Q: The target is a DUF4143 domain-containing protein, with this sequence: MTYNKLKNVHGLKSVHTAKNYMDYLSEAYIVQIVEKYSQKPKEIVNSPKKVYIVDSGLINSFSLSATENKGRLIENLFFIELLRKKSLDRDMEIYYWKDYQDREIDFVVRKGKKVEKLIQVTYATGKDEIEKREKKSLLKGSELLGCKSLTVITWDYEDEENTENRKIVYIPLWKWLLEK

The starting minibinder is: NEEVEEIIELLEELAERILKRAKETGDPKETVKEAMSLFSRIIKRAEENEDSEEVVQTALILFTDLVRAVRELEQ

The two are predicted to dock like this:
């Protein structure tokens, strides 16, 4: 969820006001802000931030729309697990990636100076429910960020795929959560 | 609404019973796999019946929290 979307859903007057509210909520440990992965400080500052709820018990309090996307929900549920892993590894950093051609990767996991994992999260119960753009973005990000660990977290689809000299692992959320 | 709240309470009770069974079994991963199948059917039926989106969202959250709780049993 971005600041613009949060502004519109909650009836706030401006993006600036929405940002101030999110900064306050982050300081209170209710939400976590995820920034765009970039080596250029101005690009980080000027790019949209993603906002995640840090506790699954709070997610229902923010459910506002009959059209709420299951994909966004499992993305946030997965993020809560990433946050747990980060609490155990102070070198771990979490970003999203988006290039100027609007290819997007939900999570970039970096440790030190190395991009360790590129992760897409999608509500998919079969191969036909995985959009081609999800895979294309992973492959492009893999090339540009120098990361060969490419994972798609699904609802109920498990597979491995070799394409363009890369391996993409599809793993259900429940199975990934059980791995320590 | 009162009907939705009753459904949610039943889902919560279901998740608690599954967690209790996972604590009692020698194979909690198999218990989670069975719960995955059950929760997937609940979500699918709720969507097909055009039930409240709160039911679908709660089922997703409860199952995910159940899986996390089962993982902690091995600690």
């Amino acid at each position: 969820m971005t600041y613009n979307k949060l502004k519109n859903v909650h009836g706030l007057k401006s993006v600036h006001t929405a940002k101030n509210y999110m900064d306050y909520l982050s300081e209170a440990y209710i939400v976590q802000i995820v920034e765009k992965y970039s080596q250029k400080p101005k690009e980080i500052v000027n790019s949209p931030k993603k906002v995640y709820i840090v506790d699954s018990g709070l997610i229902n309090s923010f459910s506002l729309s009959a059209t709420e996307n299951k994909g966004r929900l499992i993305e946030n549920l997965f993020f809560i697990e990433l946050l747990r892993k980060k609490s155990l590894d102070r070198d771990m950093e979490i970003y999203y990636w988006k290039d100027y051609q609007d290819r997007e990767i939900d999570f970039v996991v970096r440790k030190g100076k190395k991009v360790e994992k590129l992760i897409q999260v999608t509500y998919a119960t079969g191969k036909d429910e995985i959009e081609k753009r999800e895979k294309k973005s992973l492959l492009k990000g893999s090339e540009l960020l120098g990361c060969k660990s490419l994972t798609v977290i699904t609802w109920d689809y498990e597979d491995e795929e070799n394409t363009e000299n890369r391996k993409i692992v599809y793993i259900p959320l429940w199975k990934w959560l059980l791995e320590k | 609404n009162e009907e939705v709240e009753e459904i949610i309470e039943l889902l919560e009770e279901l998740a608690e019973r599954i967690l209790k069974r996972a604590k009692e079994t020698g194979d909690p991963k198999e218990t989670v796999k069975e719960a995955m199948s059950l929760f997937s059917r609940i979500i699918k039926r709720a969507e097909e019946n055009e039930d409240s989106e709160e039911v679908v969202q709660t089922a997703l959250i409860l199952f995910t929290d159940l899986v996390r709780a089962v993982r902690e049993l091995e600690q």

A: All structures and binding outcomes here are predictions drawn from modelled interfaces, not measurements.

Q: The first step is K29Q/V70Y. Binder K29 rests against target W174, and binder V70 against target L178, both in a target helix. Good or bad for predicted binding?

A: Bad. Q29 keeps the W174 contact, but Y70 only grazes L178. Tyrosine may fit there less well than compact valine, though either mutation could be responsible.

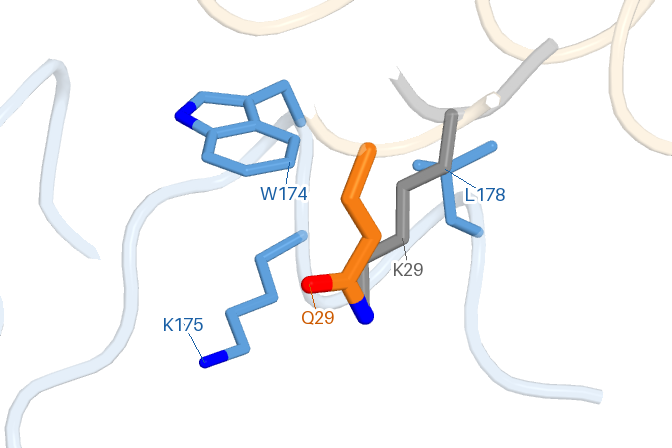
K29Q near target W174, K175 and L178, with the old side chain gray, the new one orange and target residues blue. Dashes in these pictures mark polar contacts in a single prediction; a bond that most other predictions lack is treated as absent in the text.

Q: F63, in binder helix 3, lies against target W155 and W174. Is F63T a predicted upgrade or downgrade?

A: A downgrade. T63 reaches only W155, and binder K29 also loses W174. Threonine is probably too small to span both tryptophans.

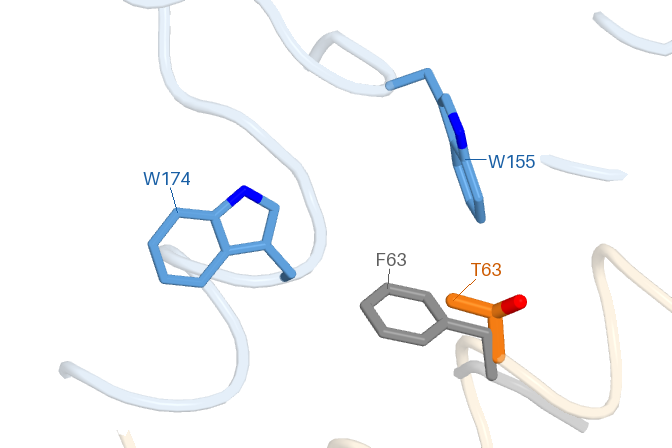
F63T beside target W155 and W174.

Q: Binder E53 touches target T67. Binder R71 forms a salt bridge with target E81, hydrogen-bonds to the L177 backbone, and touches L178 and the like-charged R84. Does E53I/R71L favour or disfavour modelled binding?

A: It strongly disfavours it, leaving no reliable model of the complex. Leucine cannot make arginine's polar bonds, which may contribute, but the mutations are not separated.

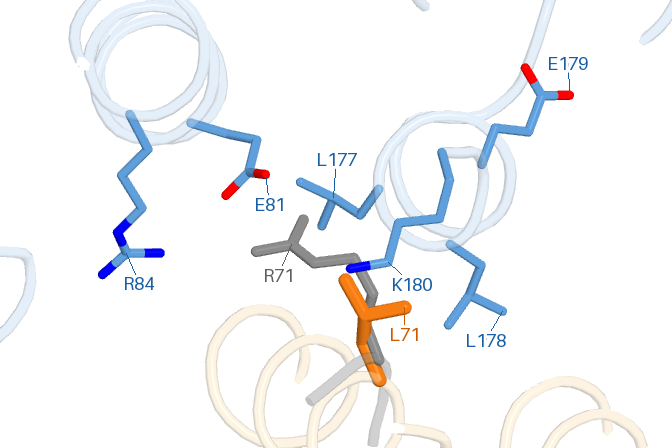
R71L near target E81, R84, L177 and L178.

Q: V32, in binder helix 2, meets target W174 and L178. Is V32A good or bad for predicted binding?

A: Bad. A32 still touches both, while contacts shift along binder helix 3. Alanine probably fills this hydrophobic spot less fully.

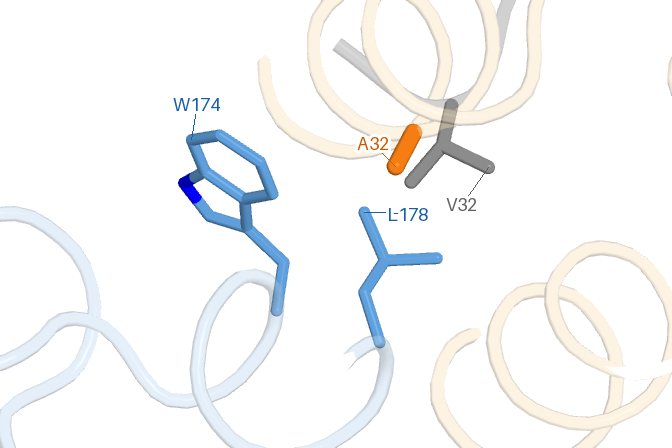
V32A beside target W174 and L178.

Q: Binder I43 brushes target Y123 and W155, and binder D65 hydrogen-bonds to target S56. Is I43Y/D65H an expected upgrade or downgrade?

A: A large downgrade, with no trustworthy binding arrangement. Either new ring might crowd the interface, but there are no contacts to show it.

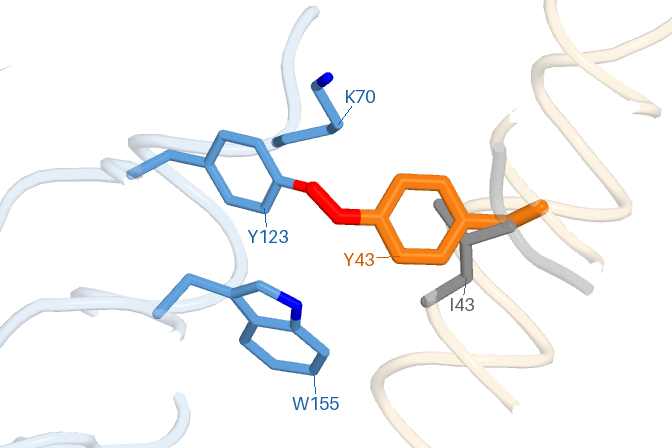
I43Y near target K70, Y123 and W155.

Q: K29E reverses the charge of the binder residue resting on target W174. Does that favour modelled binding or disfavour it?

A: It does neither. E29 keeps W174 and adds target L178. The side chain's carbon stem may matter more here than its charge.

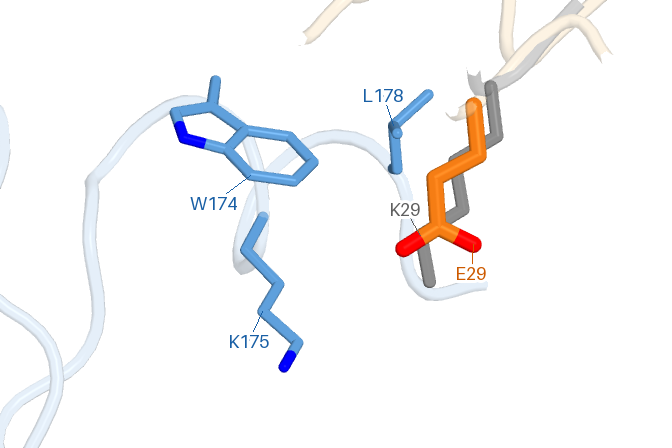
K29E near target W174, K175 and L178.

Q: E53F/R71I replaces the binder glutamate at target T67 and the arginine bonded to target E81 and L177. Good or bad, as predicted?

A: Bad. F53 lies against target E68, N69 and K70. I71 touches target L177 and L178, but the salt bridge and backbone bond are gone. Both pairs that remove R71 lose ground, suggesting those bonds matter, although both also remove E53.

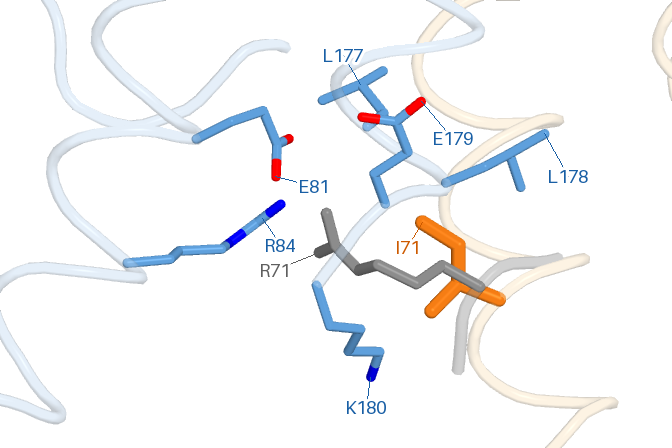
R71I near target E81, R84, L177 and L178.

Q: Binder Q57 touches target L73, and binder E74 skims target K180. Is Q57R/E74G a predicted upgrade or downgrade?

A: An upgrade, and it becomes the incumbent. R57 keeps L73 and hydrogen-bonds to target N60, G74 has no persistent contact, and binder K29 gains a salt bridge to target E179. Arginine's reach plausibly helps, but the credit belongs to the pair.

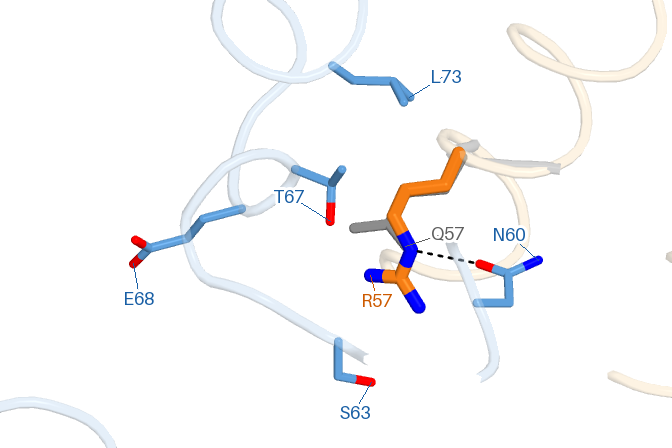
Q57R near target N60, T67, E68 and L73.

Q: V32L enlarges the binder side chain against target W174 and L178. Is binding expected to be favoured or disfavoured?

A: Disfavoured. L32 keeps both contacts, but binder K29 loses its bridge to target E179. With alanine also worse, the site seems sized for valine.

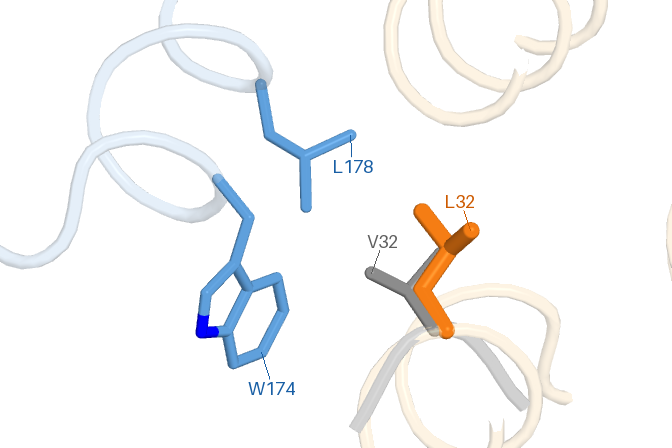
V32L beside target W174 and L178.

Q: L60, in binder helix 3, sits against target K70, L73 and W155. Is L60M good or bad for predicted binding?

A: Good, and the incumbent now includes it. M60 keeps those contacts and adds target I74 and Y123. Its flexible, unbranched chain probably reaches further into this largely hydrophobic pocket.

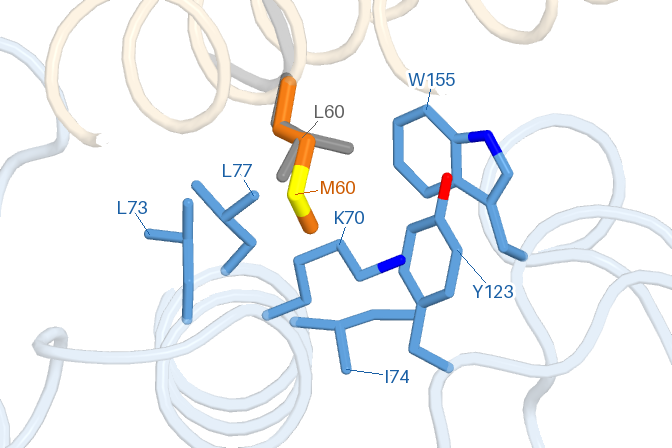
L60M among target K70, L73, I74, Y123 and W155.

Q: Binder E47 lies against target K70 and forms a salt bridge with it, while binder D65 bonds to target S56. Is E47D/D65N a modelled upgrade or downgrade?

A: Neither; a sideways move. The shorter D47 keeps the bridge but loses the packing, and N65 makes no lasting contact. The S56 bond looks dispensable, unless a new contact between binder I61 and target L73 compensates.

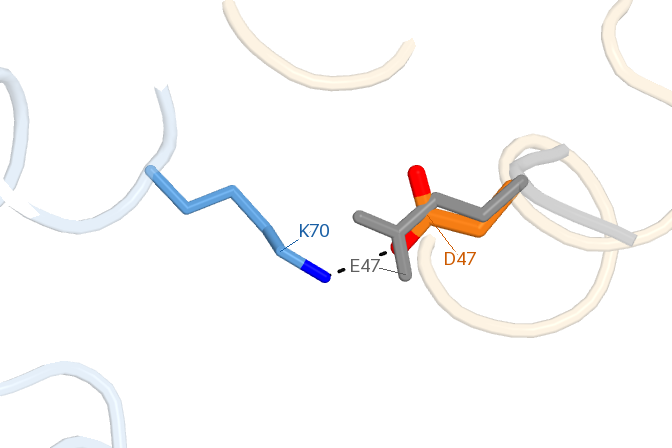
E47D beside target K70.

Q: Binder M60 nestles among target K70, L73, I74, Y123 and W155. Does M60Y favour or disfavour predicted binding?

A: It disfavours it heavily, and no dependable complex emerges. A rigid ring is probably too bulky for a pocket that takes leucine or methionine.

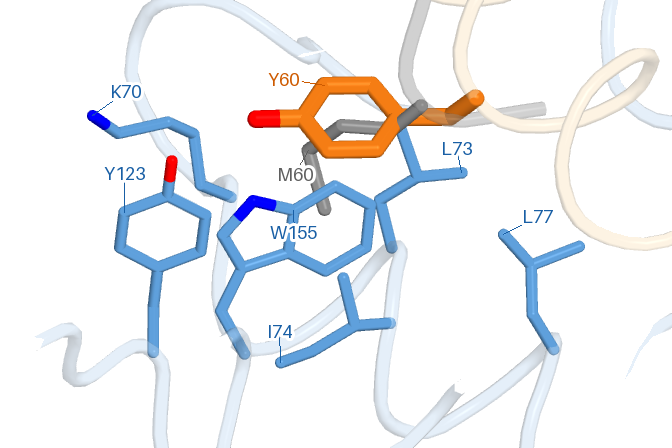
M60Y among target K70, L73, I74, Y123 and W155.

Q: K33Y/M60Y combines that mutation with a change to binder K33, which touches target W174. Good or bad for expected binding?

A: Very bad. Y60 hydrogen-bonds to target Y123 but misses I74, and Y33 has no stable contact. Binder S40 and I43 lose target W155, and binder K29 loses W174. The ring at 60 may be nudging helix 2 away, though K33Y could contribute.

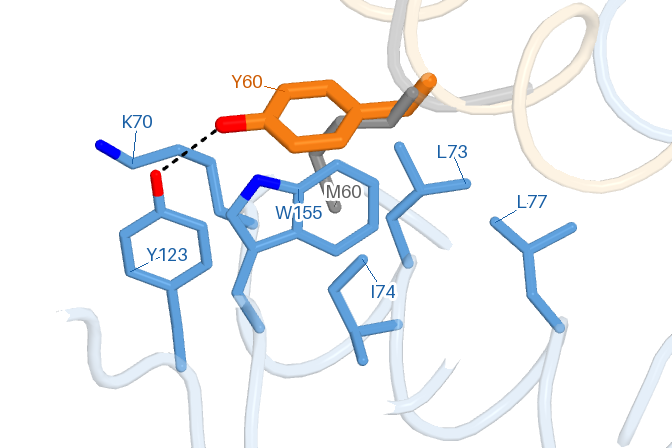
M60Y, from the paired mutation, among target K70, L73, I74, Y123 and W155.

Q: Binder G74 is at most in faint contact with target K180. Is G74A a predicted upgrade or downgrade?

A: Neither. A74 has no consistent partner, so this position near the binder's end probably contributes little directly.

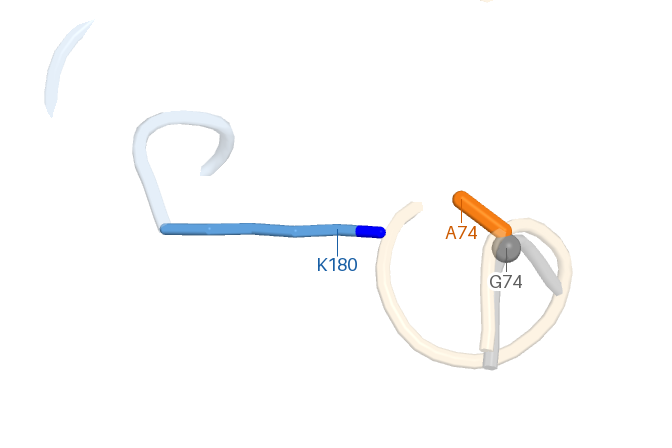
G74A near target K180.

Q: M36, in binder helix 2, touches target W174 and the loop residues W155 and D156. Does M36N favour or disfavour modelled binding?

A: It favours it, giving a new incumbent. N36 keeps D156 and W174, and trades packing against W155 for a hydrogen bond to its backbone. A short amide seems to suit the loop's polar edge better than a hydrophobic chain.

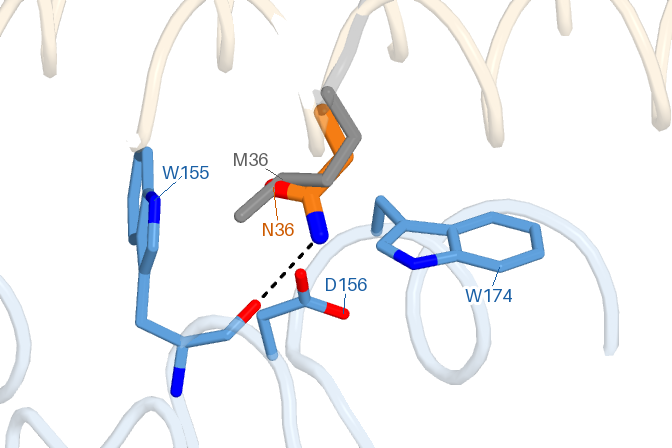
M36N beside target W155, D156 and W174.

Q: Binder V56 leans on target K70. Is V56I good or bad for predicted binding?

A: Neither good nor bad. I56 touches the same lysine, and its extra carbon apparently adds little.

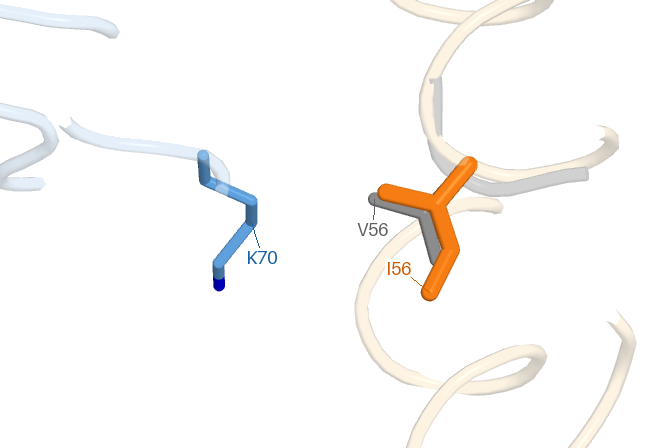
V56I beside target K70.

Q: Binder F63 spans target W155 and W174. Is F63W an expected upgrade or downgrade?

A: A downgrade. W63 touches both, but binder N36 loses target D156. The larger ring may disturb its neighbour. Since threonine also does worse, phenylalanine seems the closest fit.

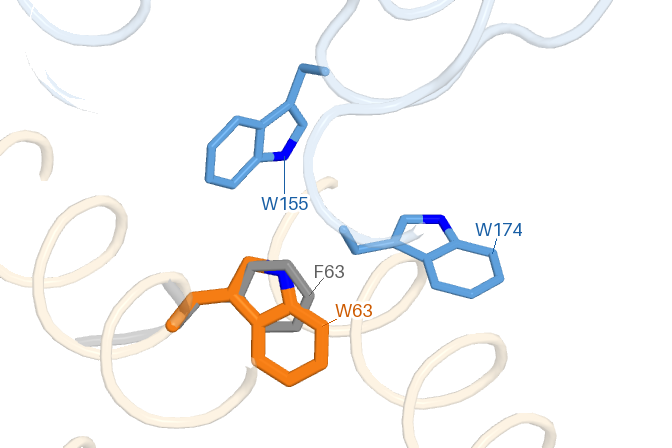
F63W beside target W155 and W174.

Q: V67, in binder helix 3, sits against target W174, L177 and L178. Does V67K favour or disfavour predicted binding?

A: It sharply disfavours it, with no credible bound arrangement. Burying a long, charged side chain in this hydrophobic patch is probably costly.

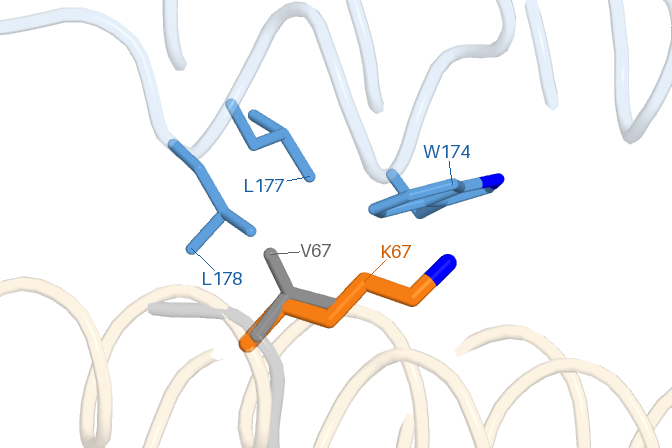
V67K among target W174, L177 and L178.

Q: Which design comes out best overall?

A: The one carrying M36N/Q57R/L60M/E74G. Its interface is modelled with confidence, and it is predicted to bind far better than the start: NEEVEEIIELLEELAERILKRAKETGDPKETVKEANSLFSRIIKRAEENEDSEEVVRTAMILFTDLVRAVRELGQ

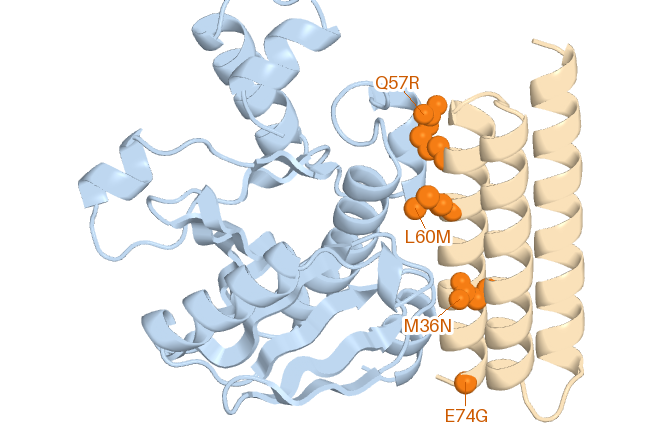
The final complex, with the target pale blue, the binder pale orange and side chains that differ from the start as orange spheres.

Q: What does this target want from a binder?

A: The predictions favour a closely fitted hydrophobic core on binder helices 2 and 3. That means valine at 32 and 67 against target W174 and L178, phenylalanine at 63 across target W155 and W174, and flexible methionine at 60 reaching target I74 and Y123.

Around that core, they favour asparagine at binder 36 for the target's W155 backbone. Arginine at 57 for target N60, and at 71 for target E81 and L177, also looks useful, though that evidence comes from paired mutations. The best design also keeps binder S40 bonded to target W155 and an acid at 47 facing target K70.

Binder positions 29, 56 and 74 tolerate some change. The predictions argue against shrinking or enlarging 32 and 63, placing tyrosine at 60, or putting a charge at 67.